The target was the bacterial ribonuclease VapC: MVWPDAREPCLLERFRAHSPLELALCSIVRAELLWGARNSRRVAENVERVRLFAEPLSSLPFDDDCAEHYSVIRADLAARGTPIGPNDTLIAAIALATNAVLVTRNQREFQRVENLQIEHW

The starting design was a 70-residue minibinder: RIYALGFGGSLEGEIRTLARLAKRFLRKAREDPENAEEYREAARALIAILRVSGSKLPEVLEAIEEFERQ

Predicted complex (target, then binder):
């Protein structure tokens, strides 16, 4: 294991500060990953794998500003008759609130959200 | 600029997404000399995460090898 443990918070802060890009994980996506780990055959191992994966990433919570964006997105999609999944709506709201580029392979649903910057890989 | 990881369906899917992103940034570094350092630093950050993941997925190993070659 090359990644330092919890006794190296300064290293993690310097890693993030010197990165030209801020890599982030929406709390909703984190929740989905943790759910998958707890619904697996090796719960403890897989929860730890999720935590190690997420540790160097910034966390993007769903807060009240996100709730404002969520209401606009949901109302607009409902008016157009093109709803997307409920968790996807929360994720889109976070991305808009933080002006983030959403990196996803689920482009078809997310492209319905106006003004959302999407990259697929 | 904030890149929010969207959802690969699973931890393995998210790891593959990072590997593809790392390779894309290495390509962009070659294609855009004015921003090459920025792209390489982004790739370095992704490679660090991939190494910690312990993944042996071909996409991950290839991305790490490509980064180390450059």

The binder's N-terminal strand formed backbone hydrogen bonds with target Glu22 and Ala24 on one side and Val101 and Val103 on the other. Its first helix lay against target Phe53 and Trp121, and its second against target Leu23 and Pro56. All structures and effects on binding described here are estimates from computation, and none was measured. Each mutant was made from, and compared with, the best design so far, termed the reference.

## Mutant 1: A4L/R24A

Applied to the starting design, A4L/R24A was predicted to be neutral for binding. In the binder strand, Leu4 kept the backbone bonds of alanine and added contacts with target Ala24, Leu25, Cys26, Ala95 and Leu102. Binder residue 24 still touched target Trp121, but binder Gly6 lost its bond to target Val103, perhaps offsetting the extra packing.

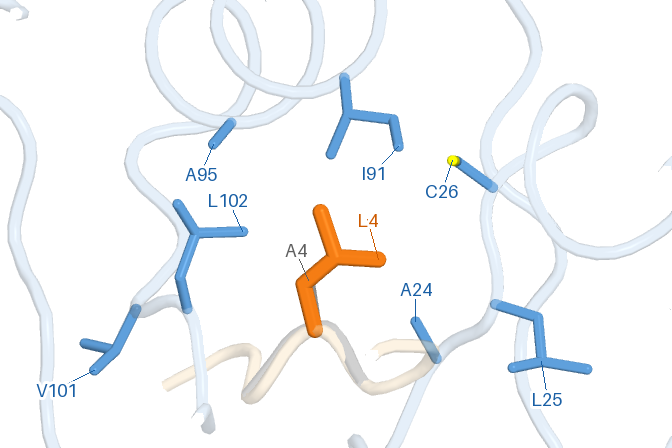
A4L near target Cys26, Ala95 and Leu102, with the old side chain gray, the new one orange and target residues blue. In every panel, a dashed line is a polar contact in that particular model; only those that persist from model to model count as bonds in the text.

## Mutant 2: F7Y/S10M

F7Y/S10M was expected to weaken binding greatly. In the binder loop, Phe7 had rested on target Glu32, and Ser10 had grazed target Leu33. The mutant could not be placed reliably, so contacts could not explain the loss or assign it to either change.

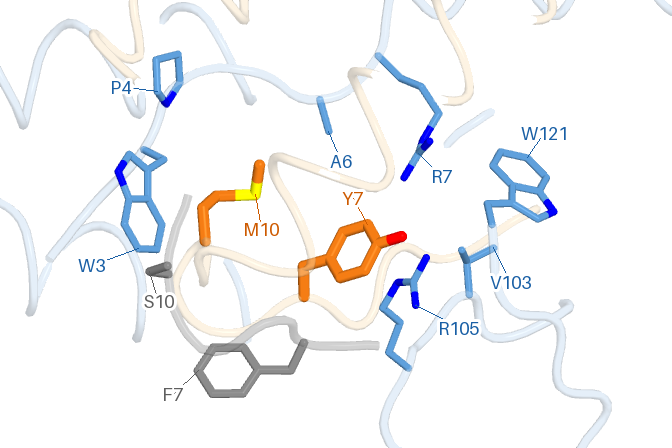
F7Y/S10M, drawn with target Val103, Arg105 and Trp121.

## Mutant 3: E14I/R20V

Predicted binding after E14I/R20V was on par with the reference. In the first helix, Ile14 met target Leu33 and Phe53 as glutamate had. Val20 removed a positive charge near target Arg105 but only brushed Trp121, which binder Thr17 now contacted.

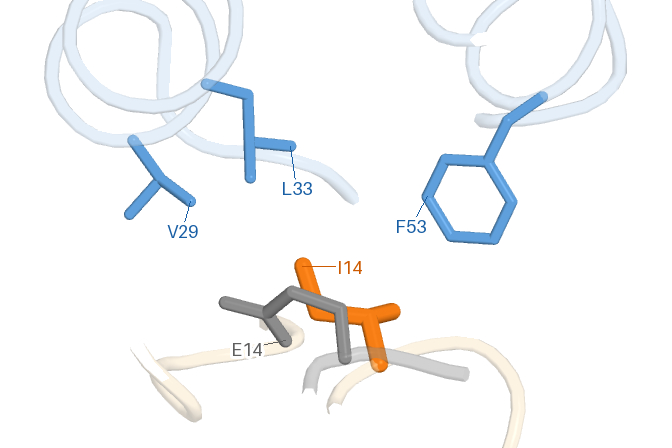
E14I beside target Val29, Leu33 and Phe53.

## Mutant 4: L21P

Binding was computed for L21P, which neither helped nor hurt. Proline retained leucine's contact with target Trp121, where binder Leu18 joined and Arg24 withdrew. Proline usually strains a helix, so this tolerance warranted caution.

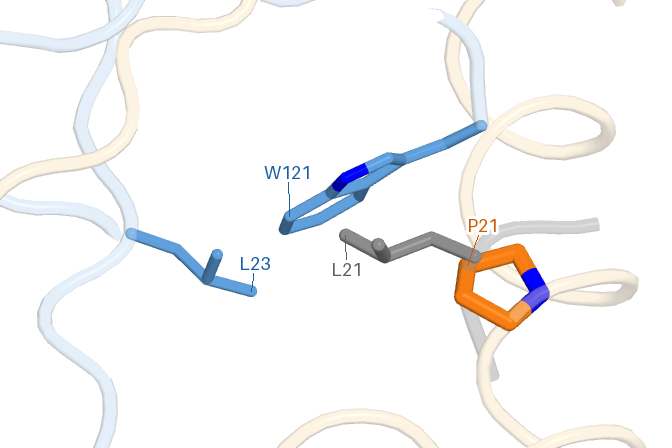
L21P with target Leu23 and Trp121.

## Mutant 5: R20K

Introduced into the reference, R20K had no clear effect on modelled binding. Lysine stayed against target Trp121 and no longer lay close to Arg105, suggesting that the original meeting of like charges had cost little.

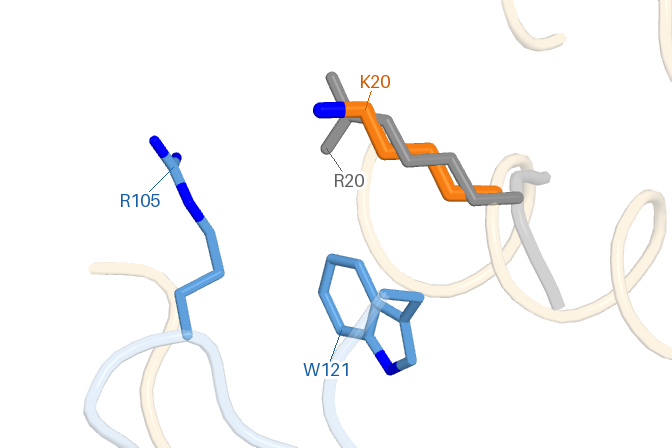
R20K with target Arg105 and Trp121.

## Mutant 6: G8D/A42D

G8D/A42D was expected to improve binding greatly, and it became the reference. In the loop, where glycine had made no steady contact, Asp8 lightly touched target Arg105, a plausible electrostatic partner. In the second helix, Asp42 sat more firmly against target Leu21 than alanine had, and elsewhere binder Thr17 reached target Trp121. Neither change was tested alone, so the credit belonged to the pair.

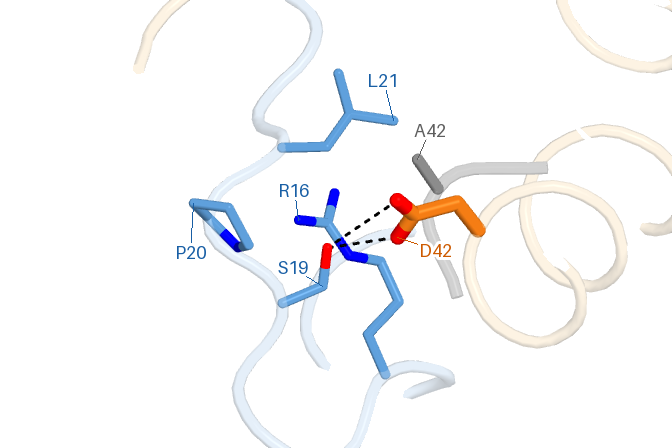
A42D near target Arg16, Ser19, Pro20 and Leu21.

## Mutant 7: D42E

After D42E, predicted binding matched that of the new reference. The longer glutamate kept the charge but only skimmed target Ser19 and Leu21, implying that aspartate's closer fit against Leu21 was dispensable.

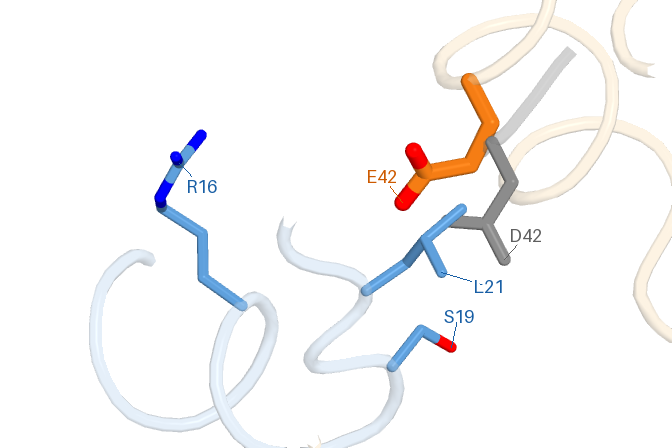
D42E near target Arg16, Ser19 and Leu21.

## Mutant 8: E14Y

Binding was modelled for E14Y, which hurt it severely. Tyrosine kept the contacts with target Leu33 and Phe53 and added Val29, while binder Glu12 lost a salt bridge to target Arg49. Since isoleucine had been tolerated here, the bulk of the ring was a likelier cause than removal of the charge.

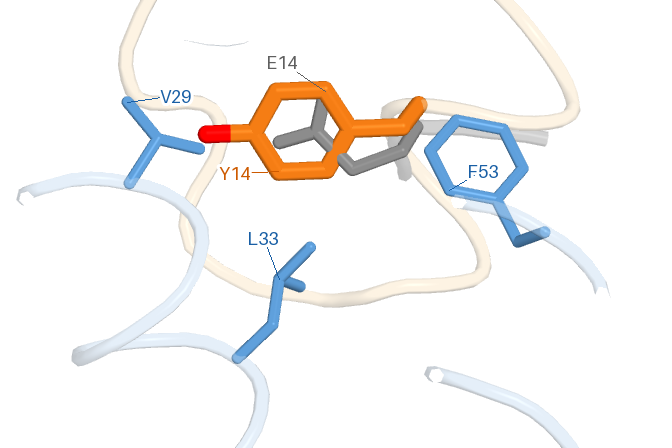
E14Y beside target Val29, Leu33 and Phe53.

## Mutant 9: L5V

Applied to the reference, L5V was computed to be neutral. Valine preserved the backbone bond to target Ala24 but fell short of Leu25 and Phe53. New contacts elsewhere, including binder Leu21 with target Val103, may have compensated.

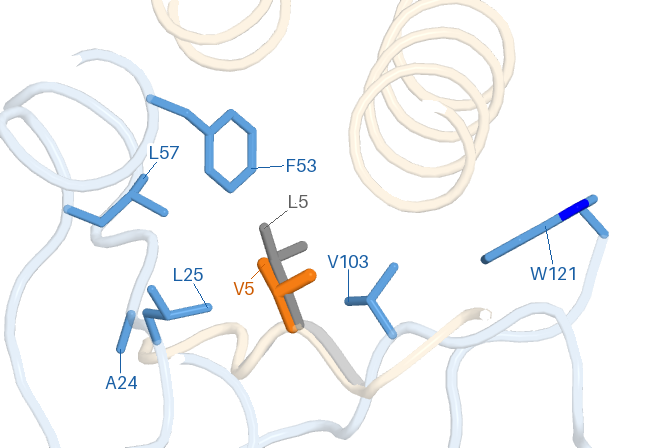
L5V with target Ala24, Leu25 and Phe53.

## Mutant 10: Y3R

Y3R was expected to leave binding as it was. Arginine kept the strand's backbone bonds and the contacts with target Leu21 and Val103, but gave up Val101 and Trp121 for a salt bridge to Glu119. The charge pair apparently made up for the lost aromatic packing.

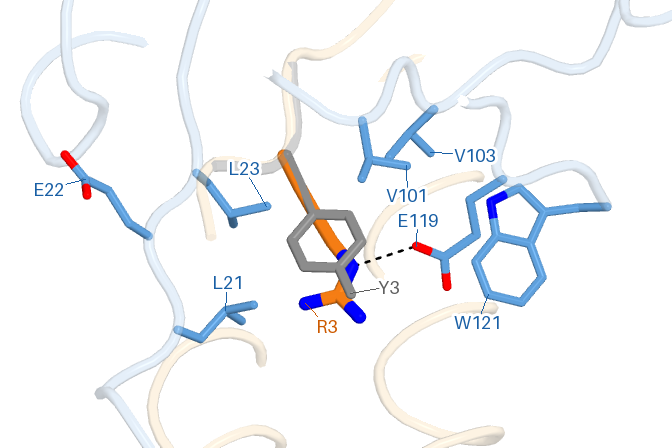
Y3R among target Leu21, Val103, Glu119 and Trp121.

## Mutant 11: I2V/E12Q

Computed binding after I2V/E12Q was level with the reference. Val2 reproduced isoleucine's contacts with target Glu22, Ala100 and Val101. Gln12, in the first helix, lost the salt bridge to target Arg49, which therefore seemed to contribute little.

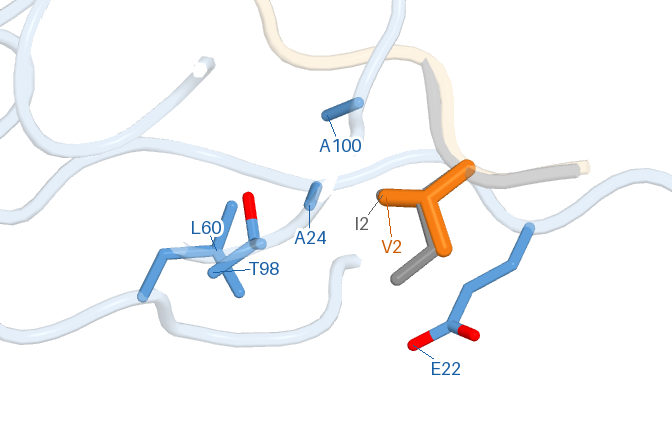
I2V beside target Glu22 and Ala100.

## Mutant 12: T17V

When T17V was evaluated, predicted binding neither rose nor fell. Replacing the hydroxyl with a methyl group extended this helix residue's contact from target Trp121 to Val103, and binder Asp8 settled against target Arg105. The hydrophobic patch appeared to accept either side chain.

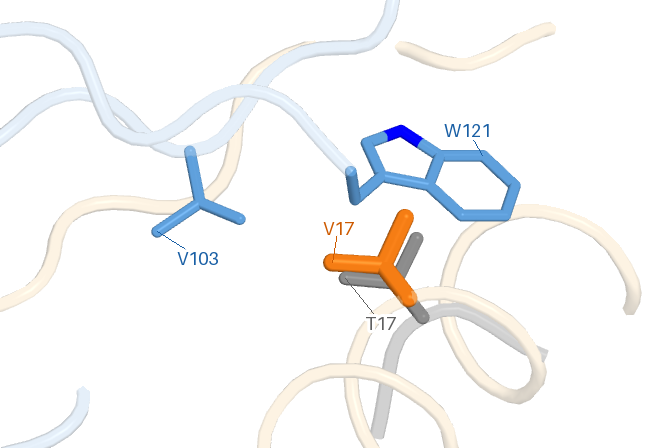
T17V against target Val103 and Trp121.

## Mutant 13: L11W/R20V

Applied to the reference, L11W/R20V strongly disfavored predicted binding. Leu11 had nestled among target Arg49, Val50 and Phe53, whereas tryptophan retained only Phe53, and binder Glu12 lost its salt bridge. Val20 still met target Trp121. Because R20V had been tolerated in mutant 3, an oversized Trp11 was the likelier cause, although it was not tested alone.

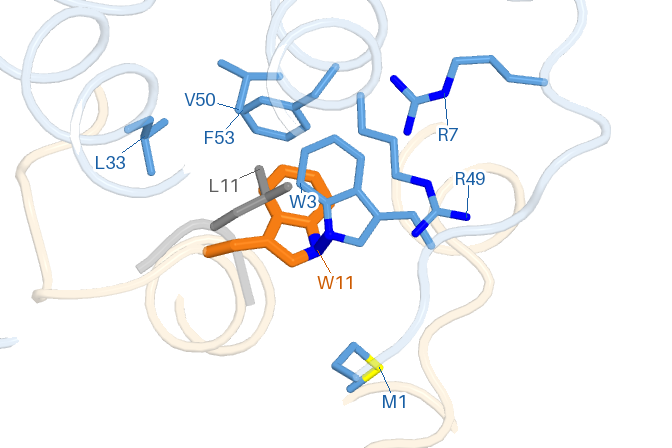
L11W with target Arg49, Val50 and Phe53.

## Mutant 14: R1E/Y3E

R1E/Y3E was expected to weaken binding sharply, and no reliable placement emerged. Both original residues had bonded to the backbone of target Glu22 and touched Val101, with Tyr3 also covering target Leu21, Val103 and Trp121. Acidic replacements may have been repelled by target Glu22 and Glu119, but their separate effects were unresolved.

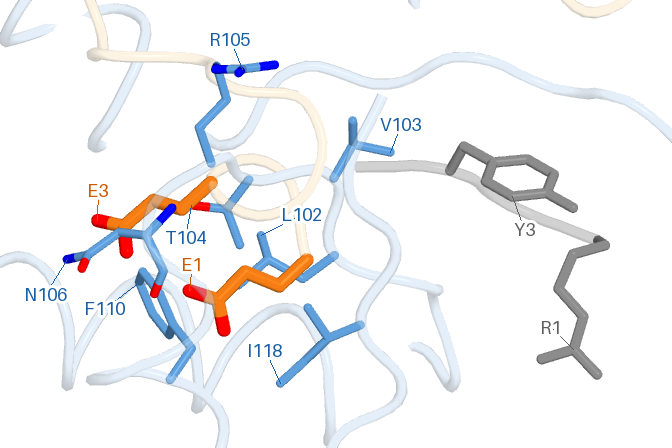
R1E/Y3E laid onto the earlier design's pose, with target Leu102, Val103 and Arg105.

## Mutant 15: A4Y

Predicted binding after A4Y was worse than that of the reference. Tyrosine kept alanine's backbone bonds, reached a largely hydrophobic pocket including target Cys26, Leu60, Ile94 and Leu102, and hydrogen-bonded to the backbone of target Ile91. These gains did not explain the loss, though the rigid ring may have crowded a space that had accommodated leucine.

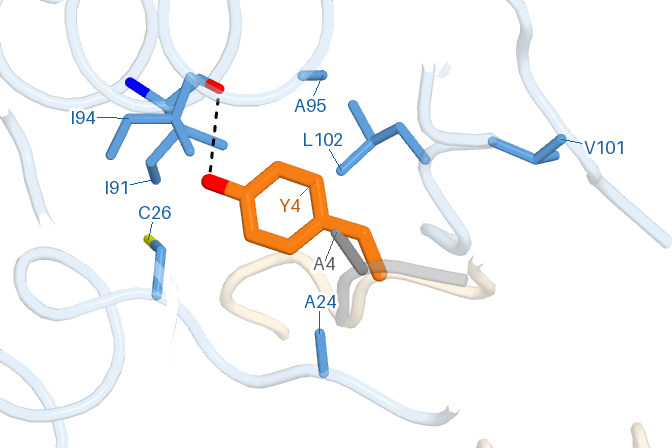
A4Y among target Cys26, Ile91, Ile94 and Leu102.

## Mutant 16: L46V

Binding was computed for L46V, which helped it, and this mutant became the reference. In the second helix, valine contacted target Leu23 just as leucine had. Elsewhere, binder Leu5 reached target Val103 and binder Asp8 gained packing and a backbone hydrogen bond with target Arg105, while binder Glu12 lost its salt bridge. The shorter side chain may have let the binder seat more closely.

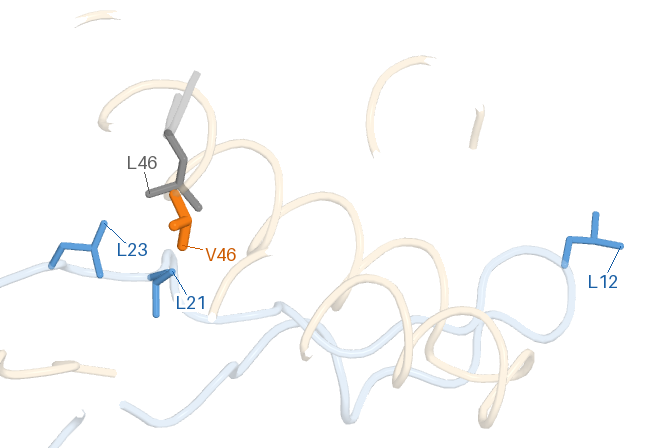
L46V near target Leu12, Leu21 and Leu23.

## Mutant 17: R20E

In the new reference, R20E was predicted to be neutral. Glutamate stayed on target Trp121 and removed the like charge beside Arg105. That target arginine gained a bond to the backbone of binder Gly13 but lost its packing and backbone bond with Asp8, possibly an even exchange.

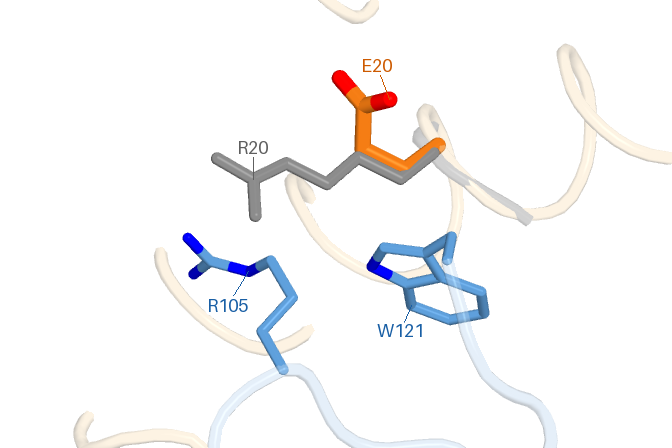
R20E with target Arg105 and Trp121.

## Mutant 18: R1K/E38I

R1K/E38I was expected to leave binding unchanged. Lys1 kept the backbone bond to target Glu22, touched Val101 and hydrogen-bonded to Asn99 and Gln117. In the second helix, Ile38 lost glutamate's contact with target His18. These effects were presumably small or cancelled out.

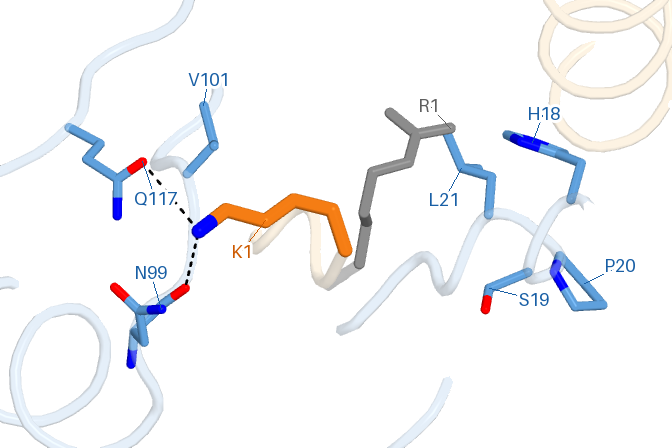
R1K near target Asn99, Val101 and Gln117.

## Mutant 19: A4Y

With Val46 present, modelled binding after A4Y was far worse than that of the reference. Tyrosine filled the same pocket as before, but binder Leu5 lost target Val103 and binder Asp8 lost its backbone bond to target Arg105. Both contacts had arrived with L46V, suggesting that the ring undid the closer fit.

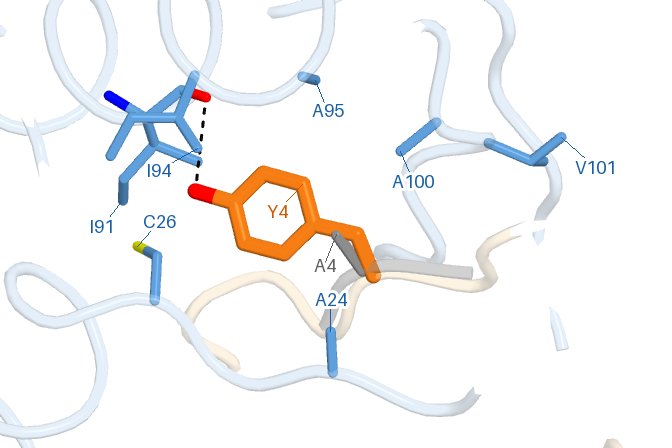
A4Y among target Cys26, Ile91, Ala95 and Ala100.

## The best design and what the predictions favored

The best design was mutant 16, carrying G8D/A42D/L46V: RIYALGFDGSLEGEIRTLARLAKRFLRKAREDPENAEEYREDARAVIAILRVSGSKLPEVLEAIEEFERQ

It was predicted to bind far better than the starting design, and its interface was modelled with confidence. Binder Asp8 hydrogen-bonded to target Thr104 and Arg105, and binder Asp42 to target His18.

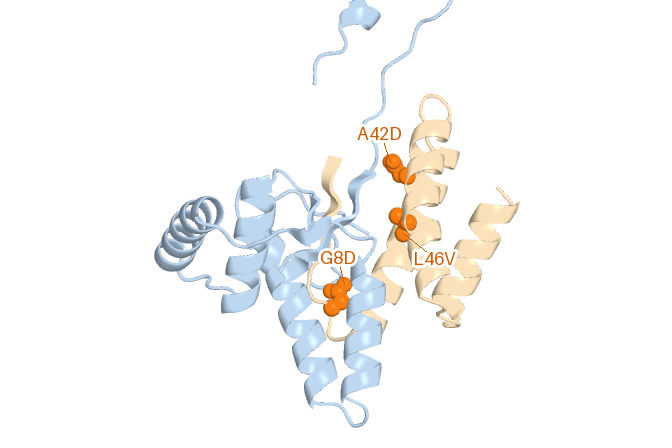
The final complex, with the target pale blue, the binder pale orange and side chains that differ from the start as orange spheres.

The predictions favored a binder whose residues 1 to 6 paired through their backbone with the target strands bearing Glu22 and Val101. Alanine sufficed at position 4, and positions 2 and 5 accepted valine. Arginine or lysine suited position 1, and tyrosine or arginine position 3.

Around target Phe53, the favored arrangement used binder Leu11, Ile15 and Leu18, with a medium-sized residue at position 14. The predicted gains came from aspartates at 8 and 42 together, and from a compact valine at 46. Binder positions 17, 20, 21 and 24, around target Trp121, were permissive.

The predictions argued against tyrosine at 4 or 14, even though it added contacts, and against the combinations L11W/R20V, F7Y/S10M and R1E/Y3E. Overall, they favored intact strand pairing and modestly sized side chains over the introduction of larger rings.